User: The target is an addiction module antidote protein of the HigA family, from Paracoccaceae. Its site mixes acidic side chains, greasy patches and exposed backbone. How can a minibinder cover the grease while giving the polar groups partners?

Target sequence: MLQTLNSPTITEALDPVHPGEVLAEEFLAPKGLSAAALARHIGVPANRVSEIVAGRRAITGDTALRLAAAFGTSAEFWMGLQMRWELAVAARRGVGEVGPL

Starting binder: SEEPEWRRKLRLVIYGYPTIEKYGDWAKEAGLEEELEKLKELIDKLKEAPDDEEKKREIAQQAIALFREILRKLREKNAAQ

In silico complex, binder last:
């Protein structure tokens, strides 16, 4: 029983996903759309989108609103992906022992 | 060592689905609620799957295909407007 609880499931063992990977693979690639072309369409500097796609830049609220308009998602979709990324990365690094107050 | 393609793609589903479920009014407005429920069932099966790599792969590939279909339909609906 306890050994099963200590063994990761397949979903627990997966590496976290930066939202830029979702943007690139599920939104840009199916449309044949480059990061530069998307940046022009949503009115942001080209390096903003390319750095997000590369996993070097966070999606901010401003970018999430622009992506939502371009792709018909909610802005919360993009911010949720960013939130999950940040929590996953922080959890893997660890925050030490913090008990409840 | 090299991770199988289906495991890499499953990452997109596992990290994308909860956000769609929680913040996915756009998918609900597109009439994809049944597809999202089926995707949740597949993900739940993966979380509780027995130690059977072939069965895990089969379920994962179904989840990946369904996730991509959901996103494709949303993109096509948005482009049609």

Advisor: The structures and binding effects discussed here are computed, not measured. Initially, binder helix 1 spans target I10 to E26 and reaches F77, helix 2 lies by target T73, helix 3 by target I10, and helix 4 by target F27 and F71. Each mutant is built on the best design so far and compared with it.

User: W26→F, L46→F and L71→R: keep or toss?

Advisor: Toss; predicted binding worsens greatly. Binder W26 in helix 2 originally covers target T73, S74 and F77, L46 in helix 3 touches target I10, and L71 in helix 4 meets target E26 and F27. Arginine may suit that phenyl ring poorly, but the mutant has no reliable pose to check.

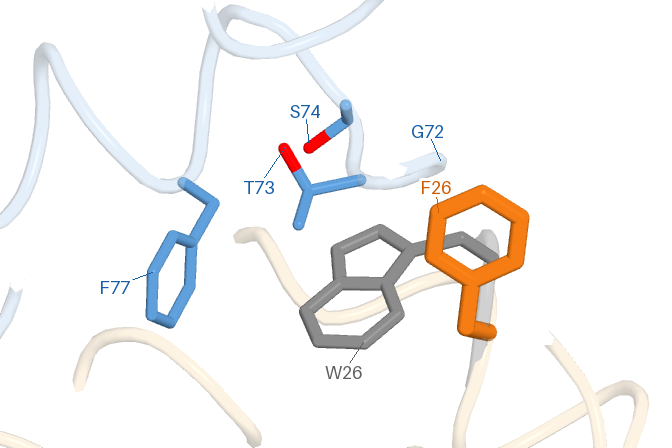
Binder W26→F near target T73, S74 and F77, with the old side chain gray, the new one orange and target residues blue. Throughout, dashed lines are the polar contacts of just the one model drawn; the description keeps to bonds found in a majority of the models.

User: Tag the mutant with L46→R and L71→G: better, worse or tie?

Advisor: Far worse in the prediction, with no dependable pose. Arginine puts charge beside greasy target I10, while glycine removes the side chain against target F27 and may loosen helix 4.

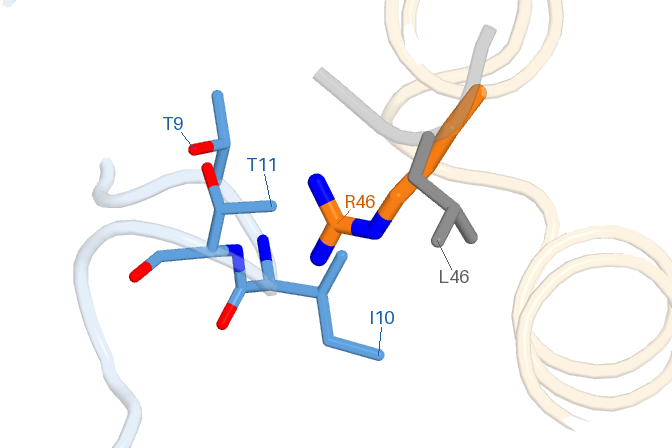
Binder L46→R, laid onto the earlier design's pose, near target I10 and T11.

User: Does K47→L with R75→K retain, exceed or fall short of the starting binding?

Advisor: It is predicted to fall short. In helix 3, position 47 trades target T11 for L5 and I10. In helix 4, R75 hydrogen-bonds to the backbone of target E26 and rests on F27 and P30, whereas lysine only grazes target K31. That loss may outweigh the new greasy contacts.

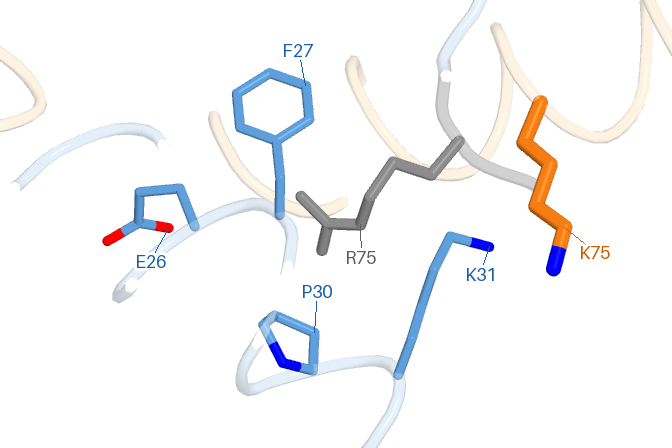
Binder R75→K near target E26, F27, P30 and K31.

User: Do Y23→H and F67→M reduce binding?

Advisor: No, they increase predicted binding, and both carry forward. Binder loop residue 23 keeps target E76 but loses G80 and a backbone hydrogen bond to S74. In helix 4, M67 gives up steady contact with target E26. Binder L12 picks up target V22, but the contacts don't explain the gain.

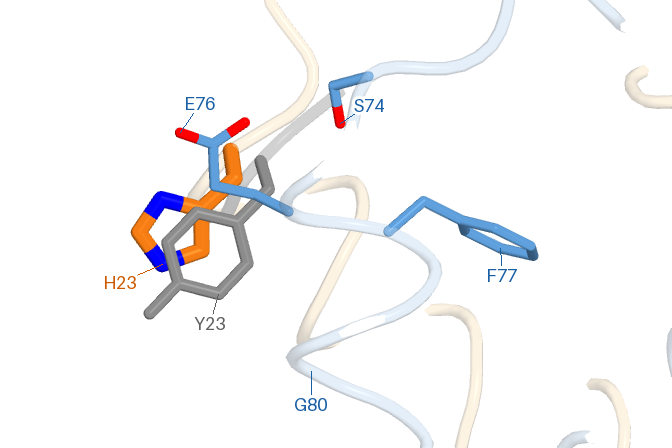
Binder Y23→H near target S74, E76 and G80.

User: Keep or toss L10→T with I14→V?

Advisor: Toss; modelled binding drops sharply. Both helix 1 residues still touch target L14, but position 10 loses target I10 and position 14 loses target T11. The shorter side chains probably cover this largely greasy stretch less well.

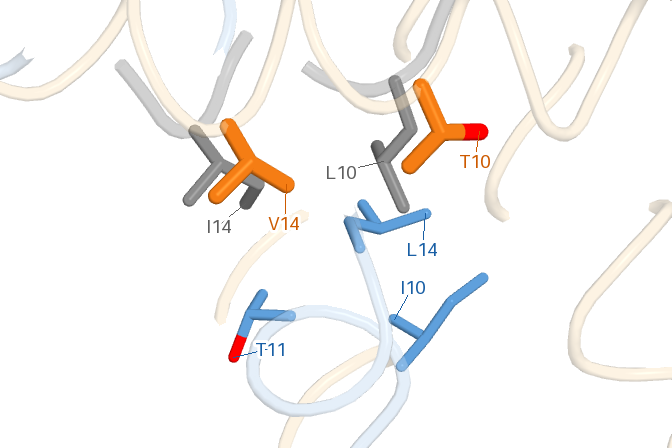
Binder L10→T and I14→V near target I10, T11 and L14.

User: Better, worse or tie for T19→A with L74→V?

Advisor: Better, as computed, so both stay. In helix 1, A19 keeps target F77 and G80 and adds L81. In helix 4, V74 settles against target G72 and T73, where leucine only skims F71 and G72. Smaller side chains may allow a closer approach here.

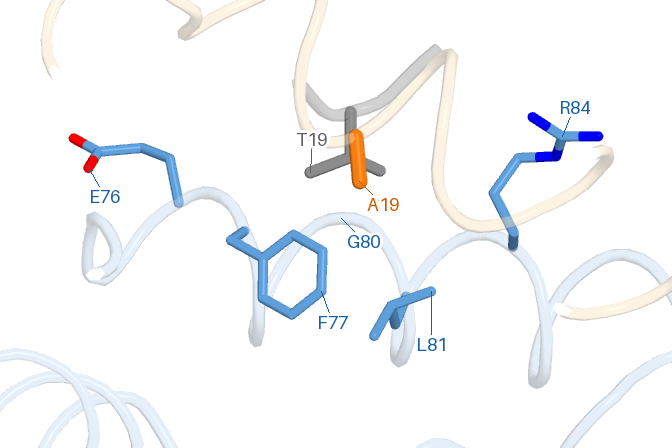
Binder T19→A near target F77, G80 and L81.

User: How does the mutant with Y15→I, W26→H and K56→W compare with the best design so far?

Advisor: It falls far short in predicted binding and has no trustworthy pose. Helix 1 loses the tyrosine spanning target D15, P16, V17 and R84. Histidine offers target F77 less greasy surface than tryptophan, and helix 4 gains bulk beside target I10. Any of these could be responsible.

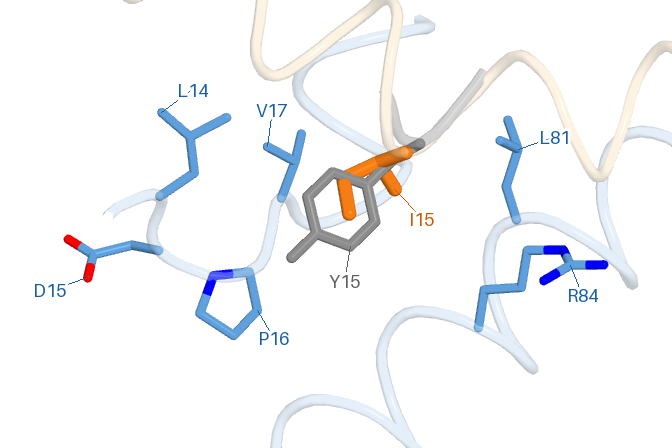
Binder Y15→I near target D15, P16, V17 and R84.

User: Do R8→N, L10→D and N78→M weaken binding?

Advisor: Yes, greatly, by prediction, and the pose becomes uncertain. In helix 1, asparagine cannot replace R8's salt bridges to target E21 and E25, and aspartate puts charge against target I10 and L14. In helix 4, methionine cannot make N78's hydrogen bond to the backbone of target A70.

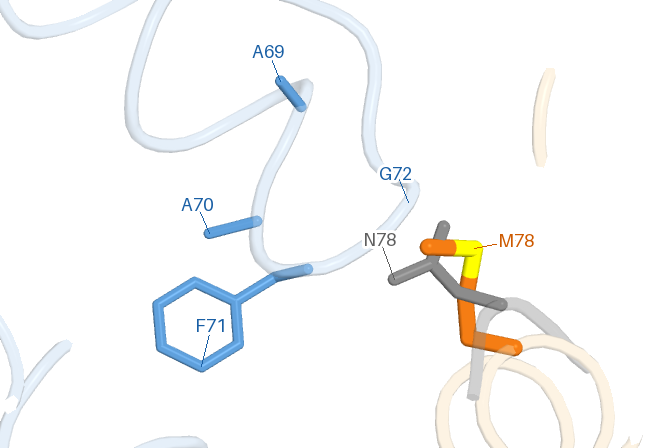
Binder N78→M near target A70, F71 and G72.

User: K9→M and R11→K: keep or toss?

Advisor: Toss; expected binding is much poorer, with no clear pose. Methionine removes the helix 1 charge paired with target E25 and E26. Lysine stays positive but may not replace R11, which lies on target L14, D15 and V17 while bonding to E21 and the P16 backbone.

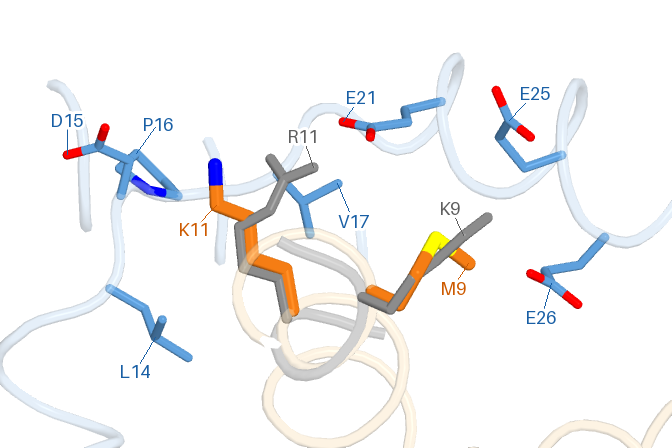
Binder K9→M and R11→K near target P16, E21, E25 and E26.

User: Which tag fits S1→H with N78→L: better, worse or tie?

Advisor: Worse, by a wide predicted margin. The binder's first residue makes no lasting target contact either way. L78 still touches target F71 and G72 but loses the hydrogen bond to the A70 backbone, which suggests that the asparagine amide matters.

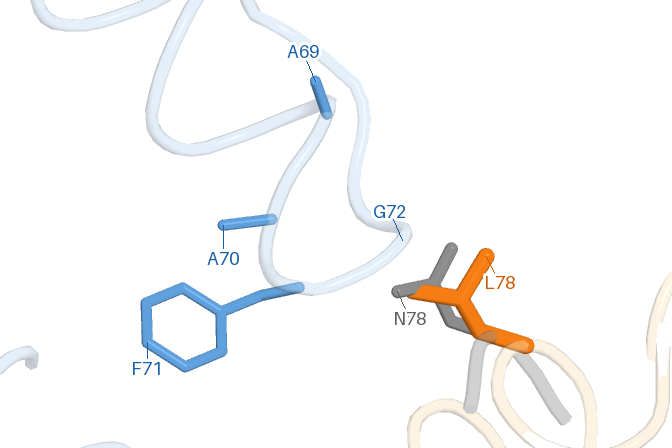
Binder N78→L near target A70, F71 and G72.

User: Does I14→K with I20→K match, beat or trail the best design so far?

Advisor: It trails far behind in computed binding, and no convincing pose emerges. These helix 1 isoleucines cover target T11 and L14, and target F77, respectively. Burying lysine charges there is probably costly.

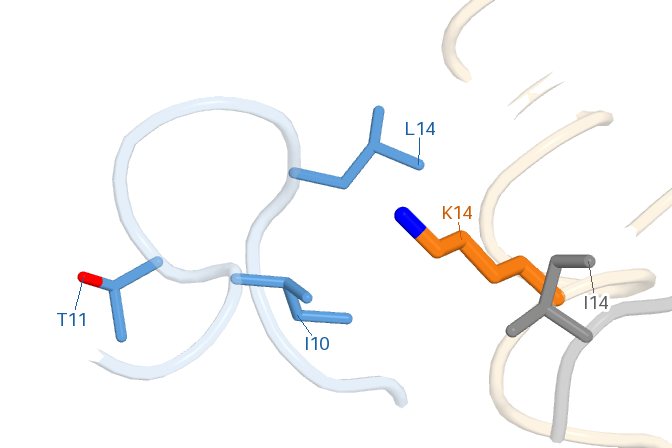
Binder I14→K near target I10, T11 and L14.

User: Do R7→S and K47→T reduce binding?

Advisor: Yes, predicted binding falls steeply, leaving no reliable pose. Binder R7 in helix 1 leans on target I10, and K47 in helix 3 on target T11. Short replacements may lack the reach, though these modest contacts hardly explain so large a loss.

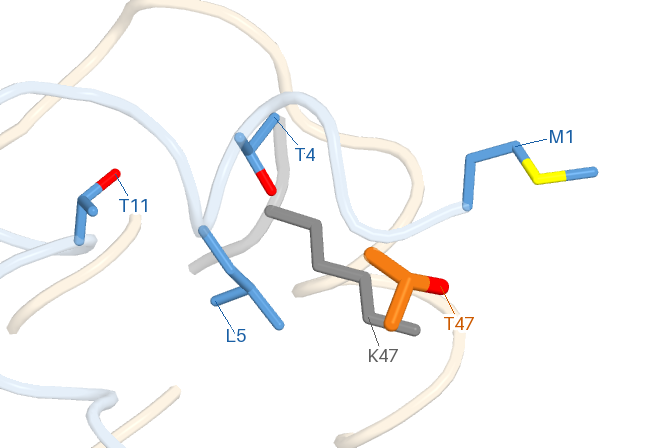
Binder K47→T near target L5 and T11.

User: Keep or toss R8→F with R11→N?

Advisor: Toss; modelled binding is far weaker. Binder F8 touches target V17, E21 and E25 but forms no salt bridges. N11 keeps target V17 and bonds to the backbone of D15 instead of P16, losing L14 and the E21 bridge. Leaving these glutamates without their arginines is the likely cost.

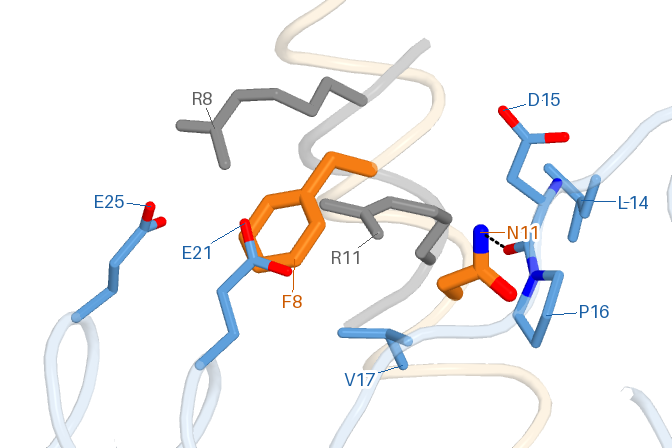
Binder R8→F and R11→N near target D15, V17, E21 and E25.

User: Tag G16→A, L32→A and L46→Y: better, worse or tie?

Advisor: Better in the prediction, and all carry forward. Position 16 in helix 1 still only brushes target F77 and L81. In helix 3, position 32 stays off the interface and Y46 keeps target I10. Binder L12 gains target V17, E21 and E25, while other contacts fade. Alanine may steady helix 1 better than glycine, but no swap is isolated.

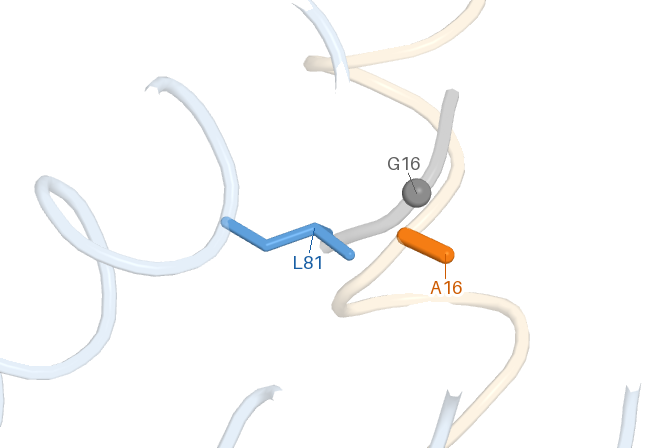
Binder G16→A near target L81.

User: Do P18→E, W26→F and L71→V together retain, exceed or fall short of the best design so far?

Advisor: They exceed its predicted binding, so all stay. In helix 1, E18 turns simple contact with target R84 into a salt bridge, a plausible benefit. F26 keeps target T73, S74 and F77 without tryptophan's hydrogen bond, and binder H23 gains target F77 and G80. V71 keeps target F27 but releases E26. W26→F also appears in the first mutant, so its company seems to matter.

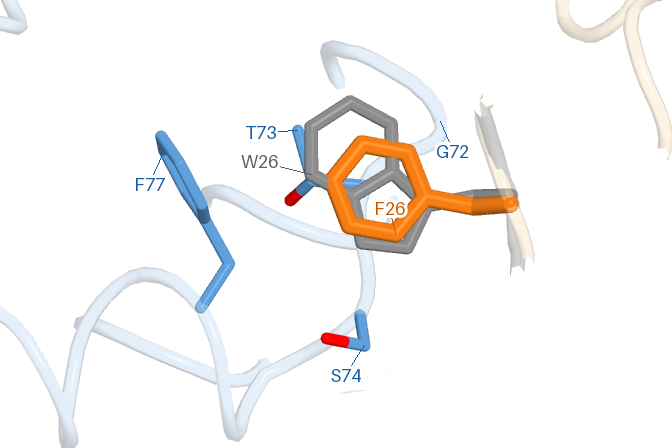
Binder W26→F near target T73, S74 and F77.

User: Do R8→L, A16→W and E18→H lower binding?

Advisor: Yes, heavily, as computed, with no dependable pose. These helix 1 swaps remove the charges paired with target E21, E25 and R84. Tryptophan may also crowd target V22 and F77, which alanine just brushes.

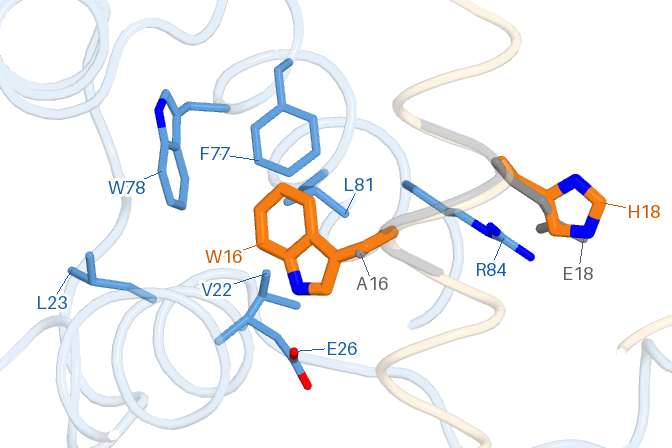
Binder A16→W and E18→H, laid onto the earlier design's pose, near target V22, F77 and R84.

User: Y15→A, F26→W and N78→A: keep or toss?

Advisor: Toss; predicted binding worsens. Binder A15 keeps target V17 but loses R84. A78 drops the hydrogen bonds to the backbone of target A69 and A70 and only skims F71 and G72. W26 regains its bond to target S74, apparently without compensating.

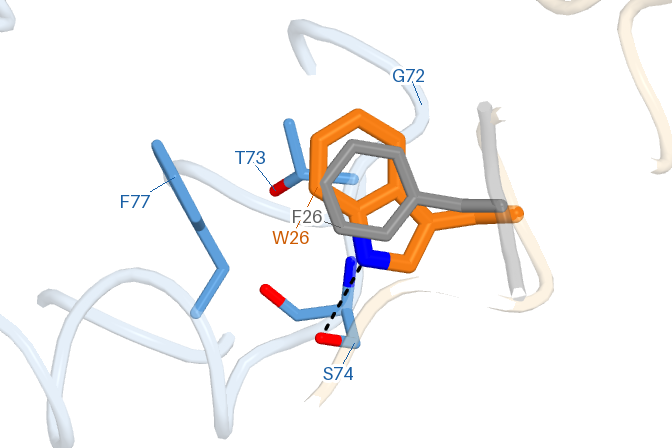
Binder F26→W near target T73, S74 and F77.

User: Better, worse or tie for A16→V with F26→P?

Advisor: Much worse in the model. Binder V16 sits more firmly on target V22 and F77, but P26 loses hold of target T73, S74 and F77. Proline removes the aromatic ring and may distort helix 2. Binder N78 also shifts its bonding from target A69 and A70 to G72.

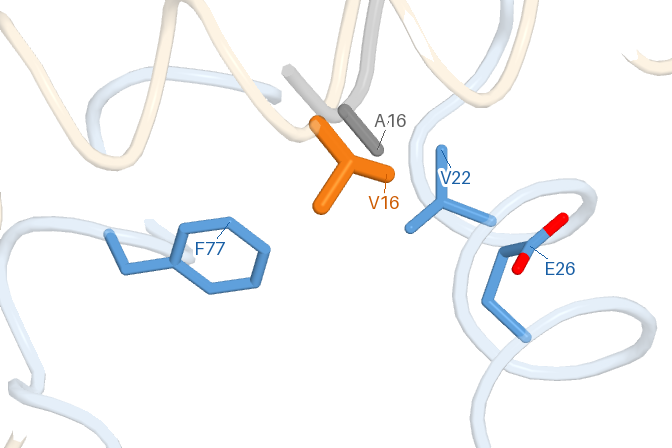
Binder A16→V near target V22 and F77.

User: Does F26→W with M67→H match, beat or trail the best design so far?

Advisor: It trails by far in predicted binding. Binder W26 adds a hydrogen bond to target S74, and H67 adds one to target E26, which methionine hardly touches. Binder H23 loses target G80, as in the other F26→W mutant, but the contacts don't account for a drop this large.

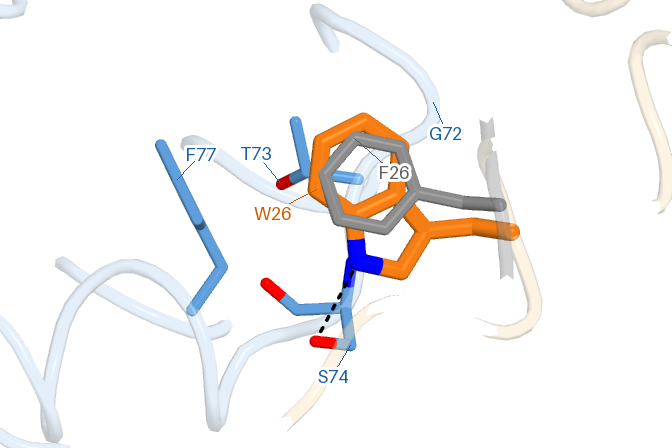
Binder F26→W near target T73, S74 and F77.

User: Which design comes out best, and what does this target want?

Advisor: The best carries G16→A, P18→E, T19→A, Y23→H, W26→F, L32→A, L46→Y, F67→M, L71→V and L74→V. Its predicted binding is far better than the start's, and its interface is modelled with confidence.

Final binder: SEEPEWRRKLRLVIYAYEAIEKHGDFAKEAGAEEELEKLKELIDKYKEAPDDEEKKREIAQQAIALMREIVRKVREKNAAQ

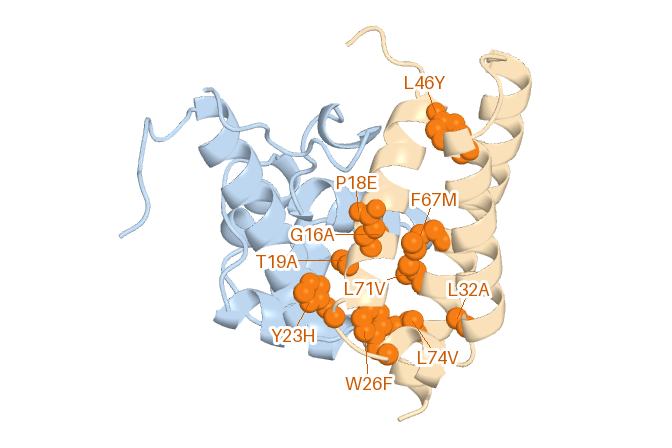
The whole final complex, with the target pale blue, the binder pale orange and side chains that differ from the start as orange spheres.

Because swaps come in groups, individual preferences are inferences. The predictions favor positive binder residues at 8 and 9 facing target E21 and E25, and glutamate at 18 facing target R84. They favor binder R11, L12 and Y15 over target V17, and asparagine at 78 to bond with the backbone of target A69 and A70.

Around target F77, they favor binder alanines at 16 and 19, isoleucine at 20, histidine at 23 and phenylalanine at 26. Compact valines at binder 71 and 74 suit target F27 and G72.

They disfavor stripping the arginines from helix 1, replacing binder N78 with a nonpolar residue, and putting proline at 26. Shortening or charging binder L10 and I14 also fares badly, although neither is among the final model's contacts. An added hydrogen bond does not guarantee better predicted binding.